# Side-chain changes in a nanobody against a Bacillaceae group-specific protein

Target, group-specific protein from Bacillaceae: MKPQTKERAEIIYSMLGQIIQKESASENELNRLTEICQLLKEDVEVGEKTSGVLDDLCEFGEKALQLNSDKQREEFIQQENRKLEEYYEHFKILLEGK

Starting nanobody binder, numbered sequentially like the target: QVQLQESGGGLVQAGGSLRLSCAASGRIFGILHFGWFRQAPGKEREFVATVSWFSGDTVYADFVKGRFTLSRDNAKNMVYLQMNSLKPEDTAVYYCGAGDGVVSYLGLENVRYWGQGTQVTVSS

Predicted structure:
């Protein structure tokens, strides 16, 4: 995995971990997560499974940002916790597999 | 959630060696770096060494290069600091810290979890 691809995967792994742990994310955190997600989706090195996870993750970020309040975002994140755990584990395994 | 426990500190004569251990327990959420920091009485806590958890790449503070070696055992969730050629100036409480981000060396603001510390005393 090239250094930039690895760095972006690490950022996503770390941000997912924080969001899962606190069951919340600020608009700034969601904007950054979505931005890195989009950049990594355009990376030719990502495999088909990782591309699928990134599609779902980017959709999560976009949906969360469309909500009108911090309370609604927090509730949405809590509802999506199981999926967030699946994304997190995907990136953990991806980073371990080097 | 993450608990860090240091061990291996003690009293040693100048020129001697100690090996510090840091055991991590609990669920490690998004931690990318483990590191060692130290704090002498009346001084600010300062960076000693860090390791990138997935790659194993290490970074050392300038004052410890060549004397200290950091290693890890991912299977046991352990980080070690081998300290050789110890000087009285190395006397401090040594803390294990764990943090996130992609910075190649860990600043204090990037540490999310701290251990309780282990005392290292180097006598003349």
């Amino acid at each position: 995995m090239k250094p930039q691809t690895k760095e972006r995967a690490e950022i996503i792994y770390s941000m997912l971990g924080q969001i899962i742990q606190k069951e919340s994310a600020s608009e700034n955190e969601l904007n950054r997560l979505t931005e890195i997600c989009q950049l990594l989706k355009e990376d030719v090195e990502v495999g088909e499974k990782t591309s699928g996870v990134l599609d779902d993750l980017c959709e999560f970020g976009e949906k969360a940002l469309q909500l009108n309040s911090d309370k609604q975002r927090e509730e949405f994140i809590q509802q999506e916790n199981r999926k967030l755990e699946e994304y997190y584990e995907h990136f953990k395994i991806l980073l371990e597999g080097k | 959630q993450v608990q860090l426990q240091e061990s291996g500190g003690g009293l040693v004569q100048a020129g001697g060696s100690l090996r510090l251990s840091c055991a991590a327990s609990g669920r490690i959420f998004g931690i990318l770096h483990f590191g060692w920091f130290r704090q002498a009485p009346g001084k600010e806590r300062e960076f000693v060494a860090t390791v990138s958890w997935f790659s194993g790449d290490t970074v050392y503070a300038d004052f410890v290069k060549g004397r200290f070696t950091l290693s890890r055992d991912n299977a046991k969730n352990m980080v070690y600091l081998q300290m050789n050629s110890l000087k009285p100036e190395d006397t401090a409480v040594y803390y294990c810290g764990a943090g996130d981000g992609v910075v190649s060396y860990l600043g204090l603001e990037n540490v999310r979890y701290w251990g309780q510390g282990t005392q290292v005393t180097v006598s003349s």

All structures and effects on binding below were computed from predicted interfaces, and none was measured.

Variant 1. Introduced into the starting binder, Arg27Tyr + Phe54Leu was a predicted setback for binding. Arg27 in CDR1 had formed a salt bridge with target Glu85, while Phe54 in CDR2 had rested against target Tyr13, Leu95 and Glu96. The variant could not be placed reliably on the target. Tyrosine lacks arginine's charge and leucine offers less surface than phenylalanine, so either loss could have mattered.

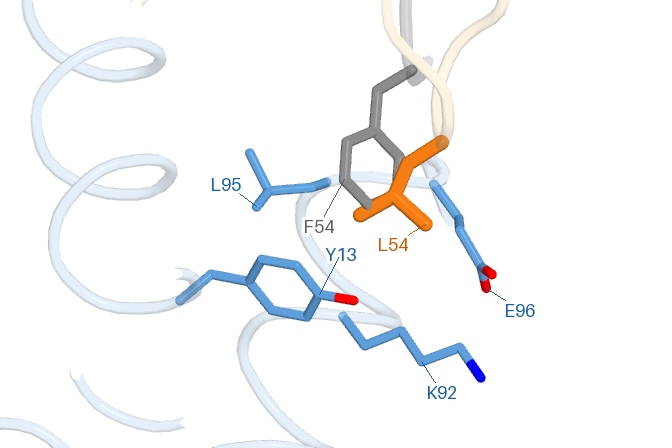
Phe54Leu beside target Tyr13, Lys92, Leu95 and Glu96, with the old side chain in gray, the new one in orange and target residues in blue. These views use one predicted model apiece and draw its polar contacts as dashes; only those that persist from model to model count as bonds in the text.

Variant 2. Think of Ile31Phe + Ser55Thr as a large downgrade to predicted binding. Binder Ile31 had only grazed target Tyr13, and Ser55 had only grazed target Lys6, yet no dependable binding arrangement emerged. Such light contacts did not explain the result, though the added bulk may have disturbed the loops.

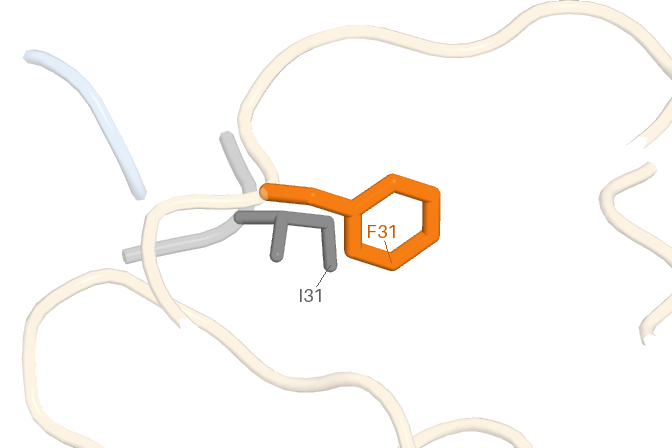
Ile31Phe, with no target residue near enough to be drawn.

Variant 3. With Gly30Phe + Leu32Phe, the modelled association with the target seemed to deteriorate sharply. The backbone of binder Gly30 had hydrogen-bonded to target Ser14 and Tyr88, and Leu32 had lain against target Glu10, Tyr13 and Ser14. The variant's position was left uncertain. A backbone held so close to a helix probably had little room for new rings.

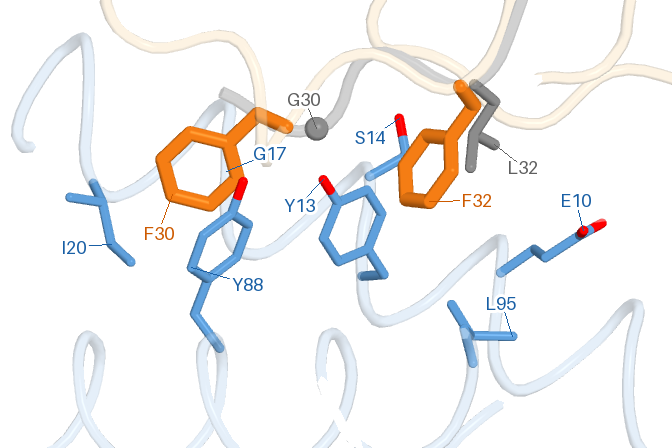
Gly30Phe + Leu32Phe laid onto the earlier design's pose, near target Glu10, Tyr13, Ser14 and Tyr88.

Variant 4. Phe54Leu + Val102Ile in the binder weakened predicted binding. Phe54 had covered the target patch around Tyr13 and Leu95, and Val102 in CDR3 had touched target Glu7 and Ile11. Although both changes kept hydrophobic character, no convincing complex was obtained. Phe54Leu had now featured in two setbacks, which cast suspicion on losing the ring without isolating it.

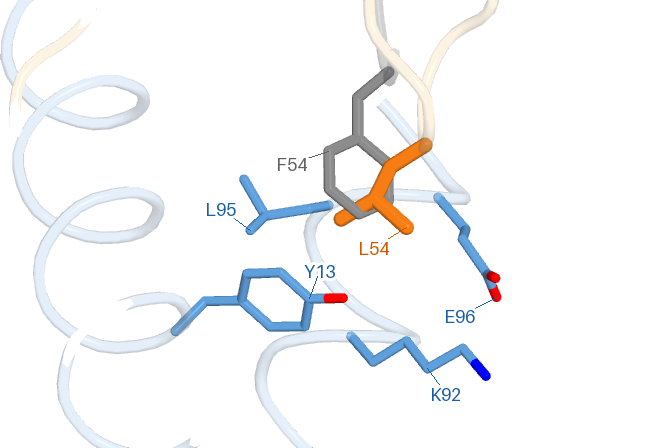
Phe54Leu with target Tyr13, Lys92, Leu95 and Glu96.

Variant 5. Gly30Val + Val102Lys was a major setback for computed binding. The binder had used the Gly30 backbone to reach target Ser14 and Tyr88, and Val102 to meet target Glu7 and Ile11; afterwards it had no trustworthy placement. Branched valine may have crowded position 30. Lysine might have paired with nearby glutamates, but it was also a less natural neighbour for nonpolar Ile11.

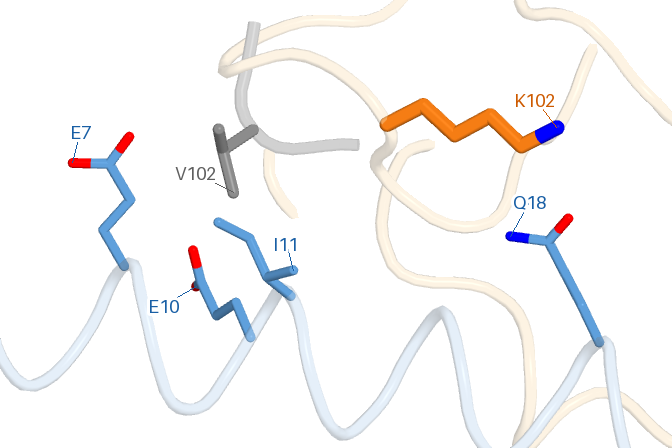
Val102Lys laid onto the earlier design's pose, near target Glu7, Glu10, Ile11 and Gln18.

Variant 6. Phe29Asp + Ser55Thr amounted to a steep downgrade in predicted binding. Binder Phe29 had nestled against target Gly17, Ile20, Gln21 and Tyr88, whereas Ser55 was peripheral. The variant found no well-defined seat. Putting a short, charged group on a largely nonpolar patch near target Glu85 seemed the likelier cause, although Ser55Thr had also accompanied an earlier loss.

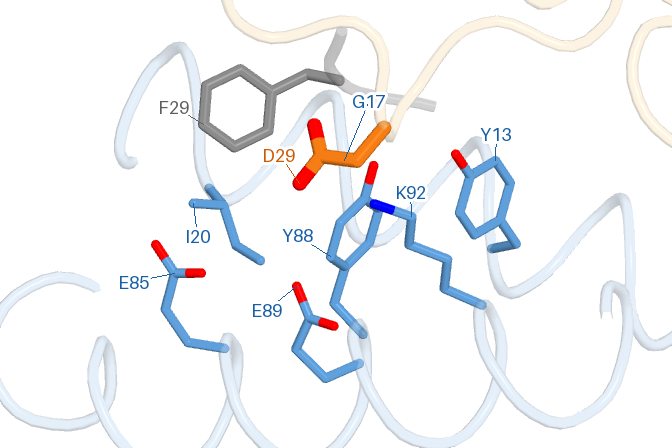
Phe29Asp laid onto the earlier design's pose, near target Gly17, Ile20, Glu85 and Tyr88.

Variant 7. With Phe29Tyr + Tyr113Phe, the modelled association seemed to improve. Binder Tyr29 kept the ring's old contacts and added hydrogen bonds to target Glu85 and, through a backbone interaction, to target Gln21. In CDR3, Phe113 lost the hydrogen bond Tyr113 had made to Gln21, and Val102 slipped off target Glu7. The gains at position 29 plausibly outweighed these losses. Both changes were carried forward in the best design so far.

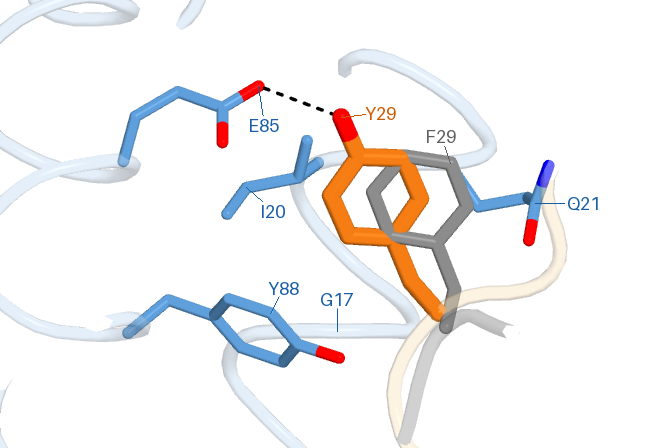
Phe29Tyr with target Gly17, Ile20, Gln21, Glu85 and Tyr88.

Variant 8. Phe54Ile + Arg112Tyr in the binder greatly weakened predicted binding. In the best design so far, Phe54 had spanned target Tyr13, Lys92, Leu95 and Glu96, and Arg112 in CDR3 had leaned on target Gln18. The new contacts could not be established. Branched isoleucine may have been a poor substitute for a flat ring, though tyrosine at 112 could have contributed.

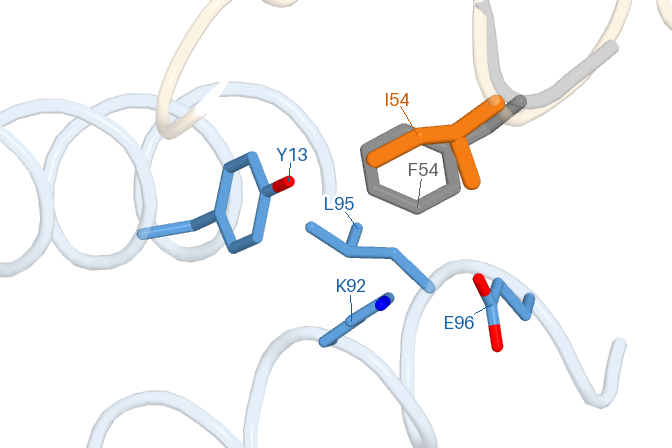
Phe54Ile with target Tyr13, Lys92, Leu95 and Glu96.

Variant 9. Introduced into the best design so far, Tyr29Leu + Phe54His was a severe setback for predicted binding. Leucine could not reproduce the hydrogen bond from binder Tyr29 to target Glu85, and histidine put a smaller, more polar ring where Phe54 had met target Tyr13 and Leu95. No credible arrangement resulted, perhaps because two hydrophobic anchors were altered at once.

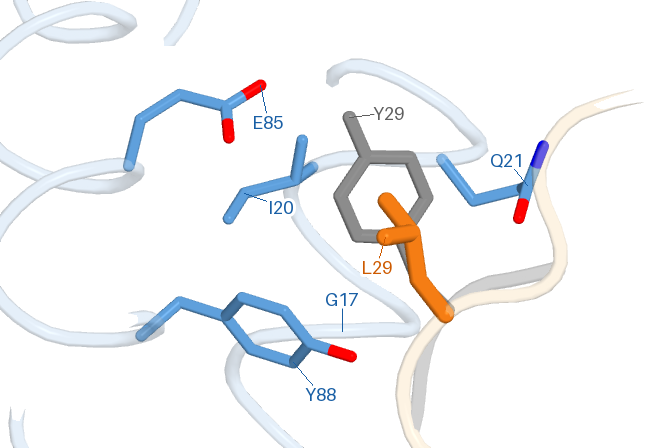
Tyr29Leu with target Gly17, Ile20, Gln21, Glu85 and Tyr88.

Variant 10. Think of Ile28Ser + Leu32Tyr as a large downgrade to computed binding. Binder Ile28 had been only brushing target Gln21, while Leu32 had sat against target Glu10 and Tyr13. The variant could not be positioned with confidence. As in variant 3, a ring at 32 may have been too bulky, but serine at 28 could also have loosened CDR1.

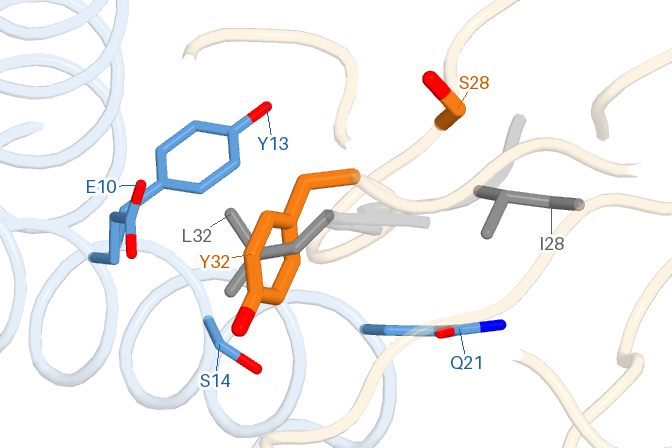
Ile28Ser + Leu32Tyr with target Glu10, Tyr13, Ser14 and Gln21.

Variant 11. With Tyr29Val + Phe113Tyr, the predicted association seemed to deteriorate. Binder Val29 still touched target Gly17 and Tyr88, but it lost Ile20, Gln21 and Glu85, hydrogen bonds included. Tyr113 regained its hydrogen bond to target Gln21. Valine was probably too short to cover the patch, and the restored bond apparently did not compensate.

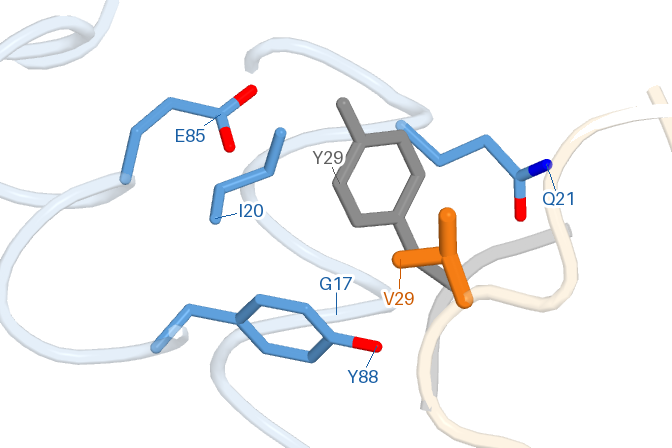
Tyr29Val with target Gly17, Ile20, Gln21, Glu85 and Tyr88.

Variant 12. Ile31Tyr + Arg112Gln in the binder markedly weakened modelled binding. Ile31 had made only glancing contact with target Tyr13, and Arg112 had rested on target Gln18. No reliable complex was predicted. The old contacts explained little, but this was another large loss involving a ring at 31, suggesting a constraint on loop shape.

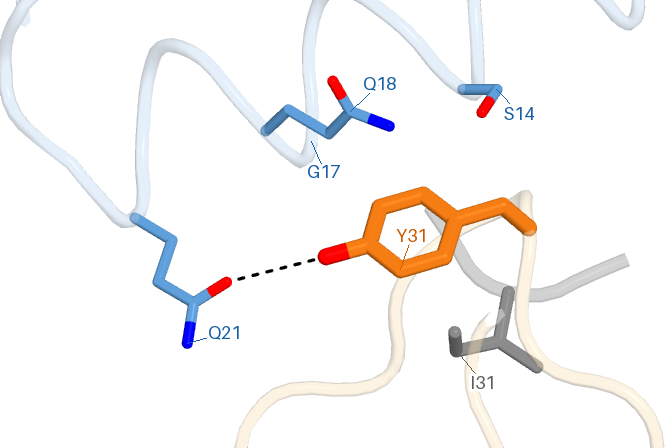
Ile31Tyr with target Ser14, Gly17, Gln18 and Gln21.

Variant 13. Tyr29Met + Asp100Asn was an improvement for predicted binding. Binder Met29 gave up tyrosine's hydrogen bonds but kept target Gly17, Ile20 and Tyr88, its flexible chain reaching the Ile20 that valine had missed. In CDR3, Asn100 hydrogen-bonded to target Ser14, whereas Asp100 had bonded to Gln18. Removing a negative charge may have suited this glutamate-rich target, but neither change could be credited alone. Both entered the best design so far.

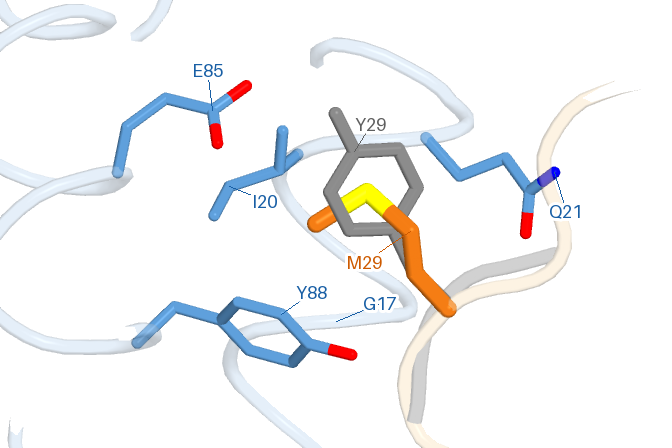
Tyr29Met with target Gly17, Ile20, Gln21, Glu85 and Tyr88.

Variant 14. Think of Arg112Asn + Phe113Tyr as an upgrade to predicted binding. Binder Asn112 made no lasting target contact, giving up arginine's hold on Gln18, while Tyr113 recovered the hydrogen bond to target Gln21. Binder Asn100 now lay against Gln18 and bonded to Ser14 through a backbone interaction instead, and Val102 regained target Glu7. The pair may have let CDR3 settle more closely, and it was carried forward.

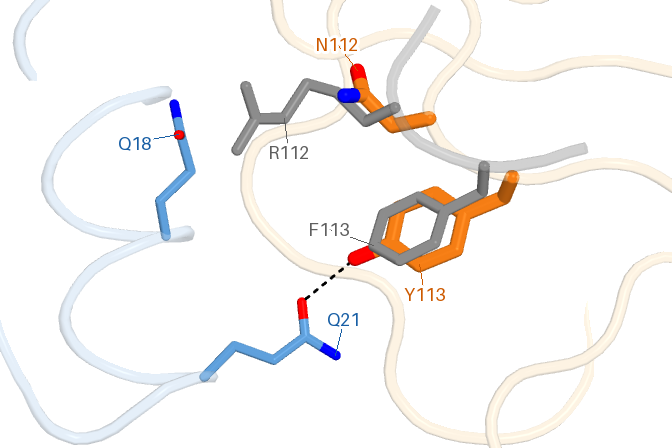
Arg112Asn + Phe113Tyr with target Gln18 and Gln21.

Variant 15. With Asn100Ser + Val102Arg, the computed association seemed to deteriorate. Binder Ser100 only skimmed target Ser14 and Gln18, which asparagine had engaged. Arg102 formed no persistent contact where valine had met target Glu7, Glu10 and Ile11, and binder Phe54 lost target Lys92. Nearby glutamates thus gave arginine no salt bridge, suggesting that compact packing suited this site better than positive charge.

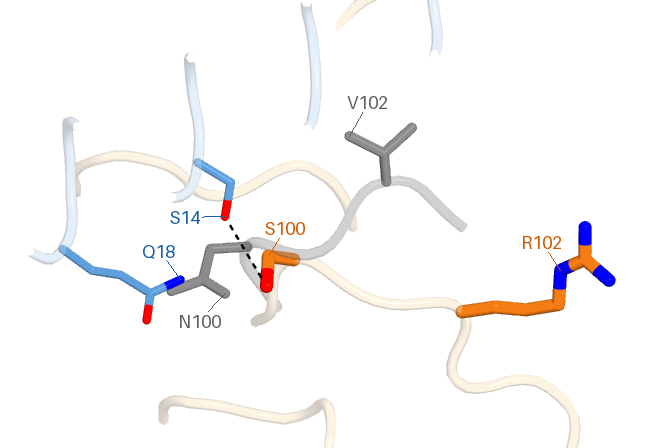
Asn100Ser + Val102Arg near target Ser14 and Gln18, with the old binder laid onto the new pose.

Variant 16. Met29His + Gly30Phe in the binder substantially weakened predicted binding. Met29 had covered target Gly17, Ile20 and Tyr88, and the Gly30 backbone had hydrogen-bonded to Tyr88. The variant's placement was unresolved. Histidine brought polarity to a hydrophobic patch, and a side chain at 30 again may have obstructed the loop's close approach.

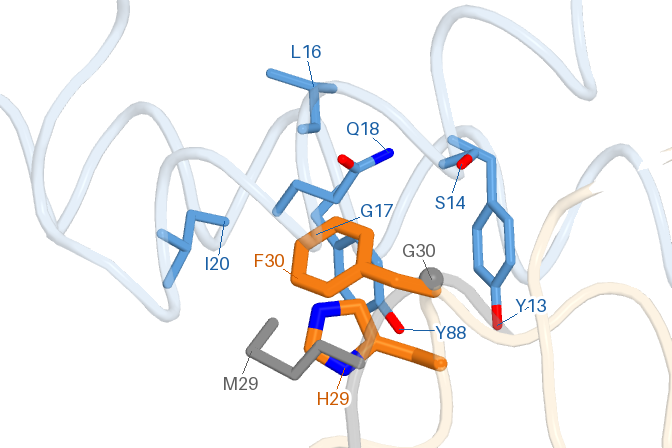
Met29His + Gly30Phe laid onto the earlier design's pose, near target Ser14, Gly17, Ile20 and Tyr88.

Variant 17. Introduced into the best design so far, Ile31Met + Phe54Trp was a large setback for predicted binding. Binder Met31 still just grazed target Tyr13, and Trp54 kept all of phenylalanine's partners. The losses appeared in CDR3: Asn100 left target Gln18, Val102 left Glu10, and Tyr113 lost its hydrogen bond to Gln21. The larger ring may have shifted the whole binder, though methionine could have played a part.

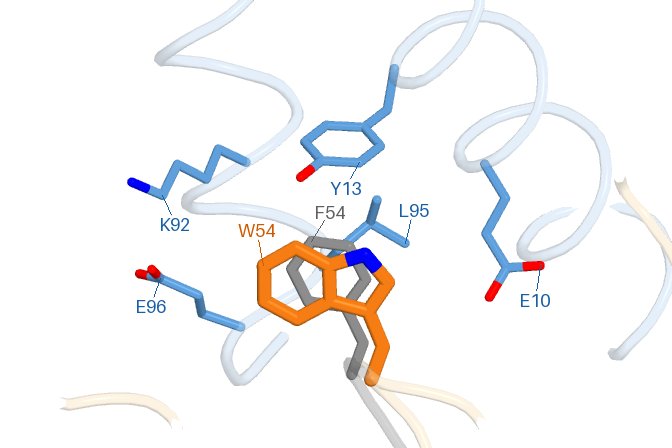
Phe54Trp with target Glu10, Tyr13, Lys92, Leu95 and Glu96.

The best design overall was variant 14, which differed from the start by Phe29Met + Asp100Asn + Arg112Asn. Its predicted binding was far better than the starting binder's, and its modelled interface was moderately confident.

Final binder: QVQLQESGGGLVQAGGSLRLSCAASGRIMGILHFGWFRQAPGKEREFVATVSWFSGDTVYADFVKGRFTLSRDNAKNMVYLQMNSLKPEDTAVYYCGAGNGVVSYLGLENVNYWGQGTQVTVSS

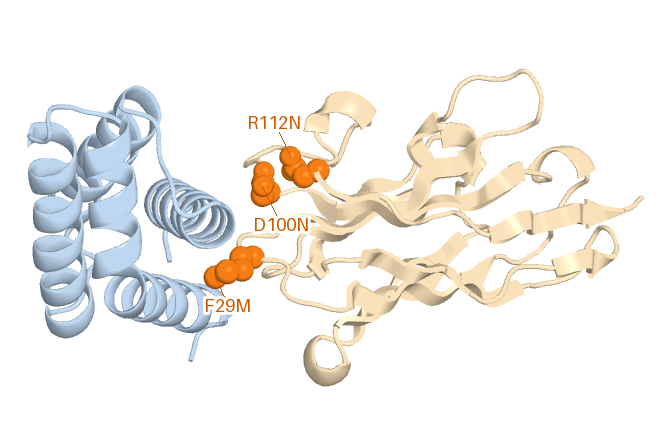
The whole final complex, with the target in pale blue, the binder in pale orange and the side chains that differ from the start as orange spheres.

Since changes always came in pairs, the preferences of this helical target remained inferences. In the binder's CDR1, the predictions favored a long hydrophobic or aromatic side chain at 29, methionine in the best design, over target Gly17, Ile20 and Tyr88. They favored keeping Gly30 for its backbone bond to Tyr88, Leu32 against target Glu10 and Tyr13, and Arg27 for its salt bridge to target Glu85. In CDR2 they favored Phe54 across target Tyr13, Lys92, Leu95 and Glu96.

In CDR3, the predictions favored neutral, polar Asn100 beside target Ser14 and Gln18, compact Val102 against target Glu7, Glu10 and Ile11, and Tyr113 hydrogen-bonding to target Gln21, with Asn112 needing no contact of its own. They disfavored variants with any tested side chain at binder position 30, rings at 31 or 32, replacements of Phe54, or long positive side chains at 102, as well as those with aspartate, histidine, valine or leucine at 29.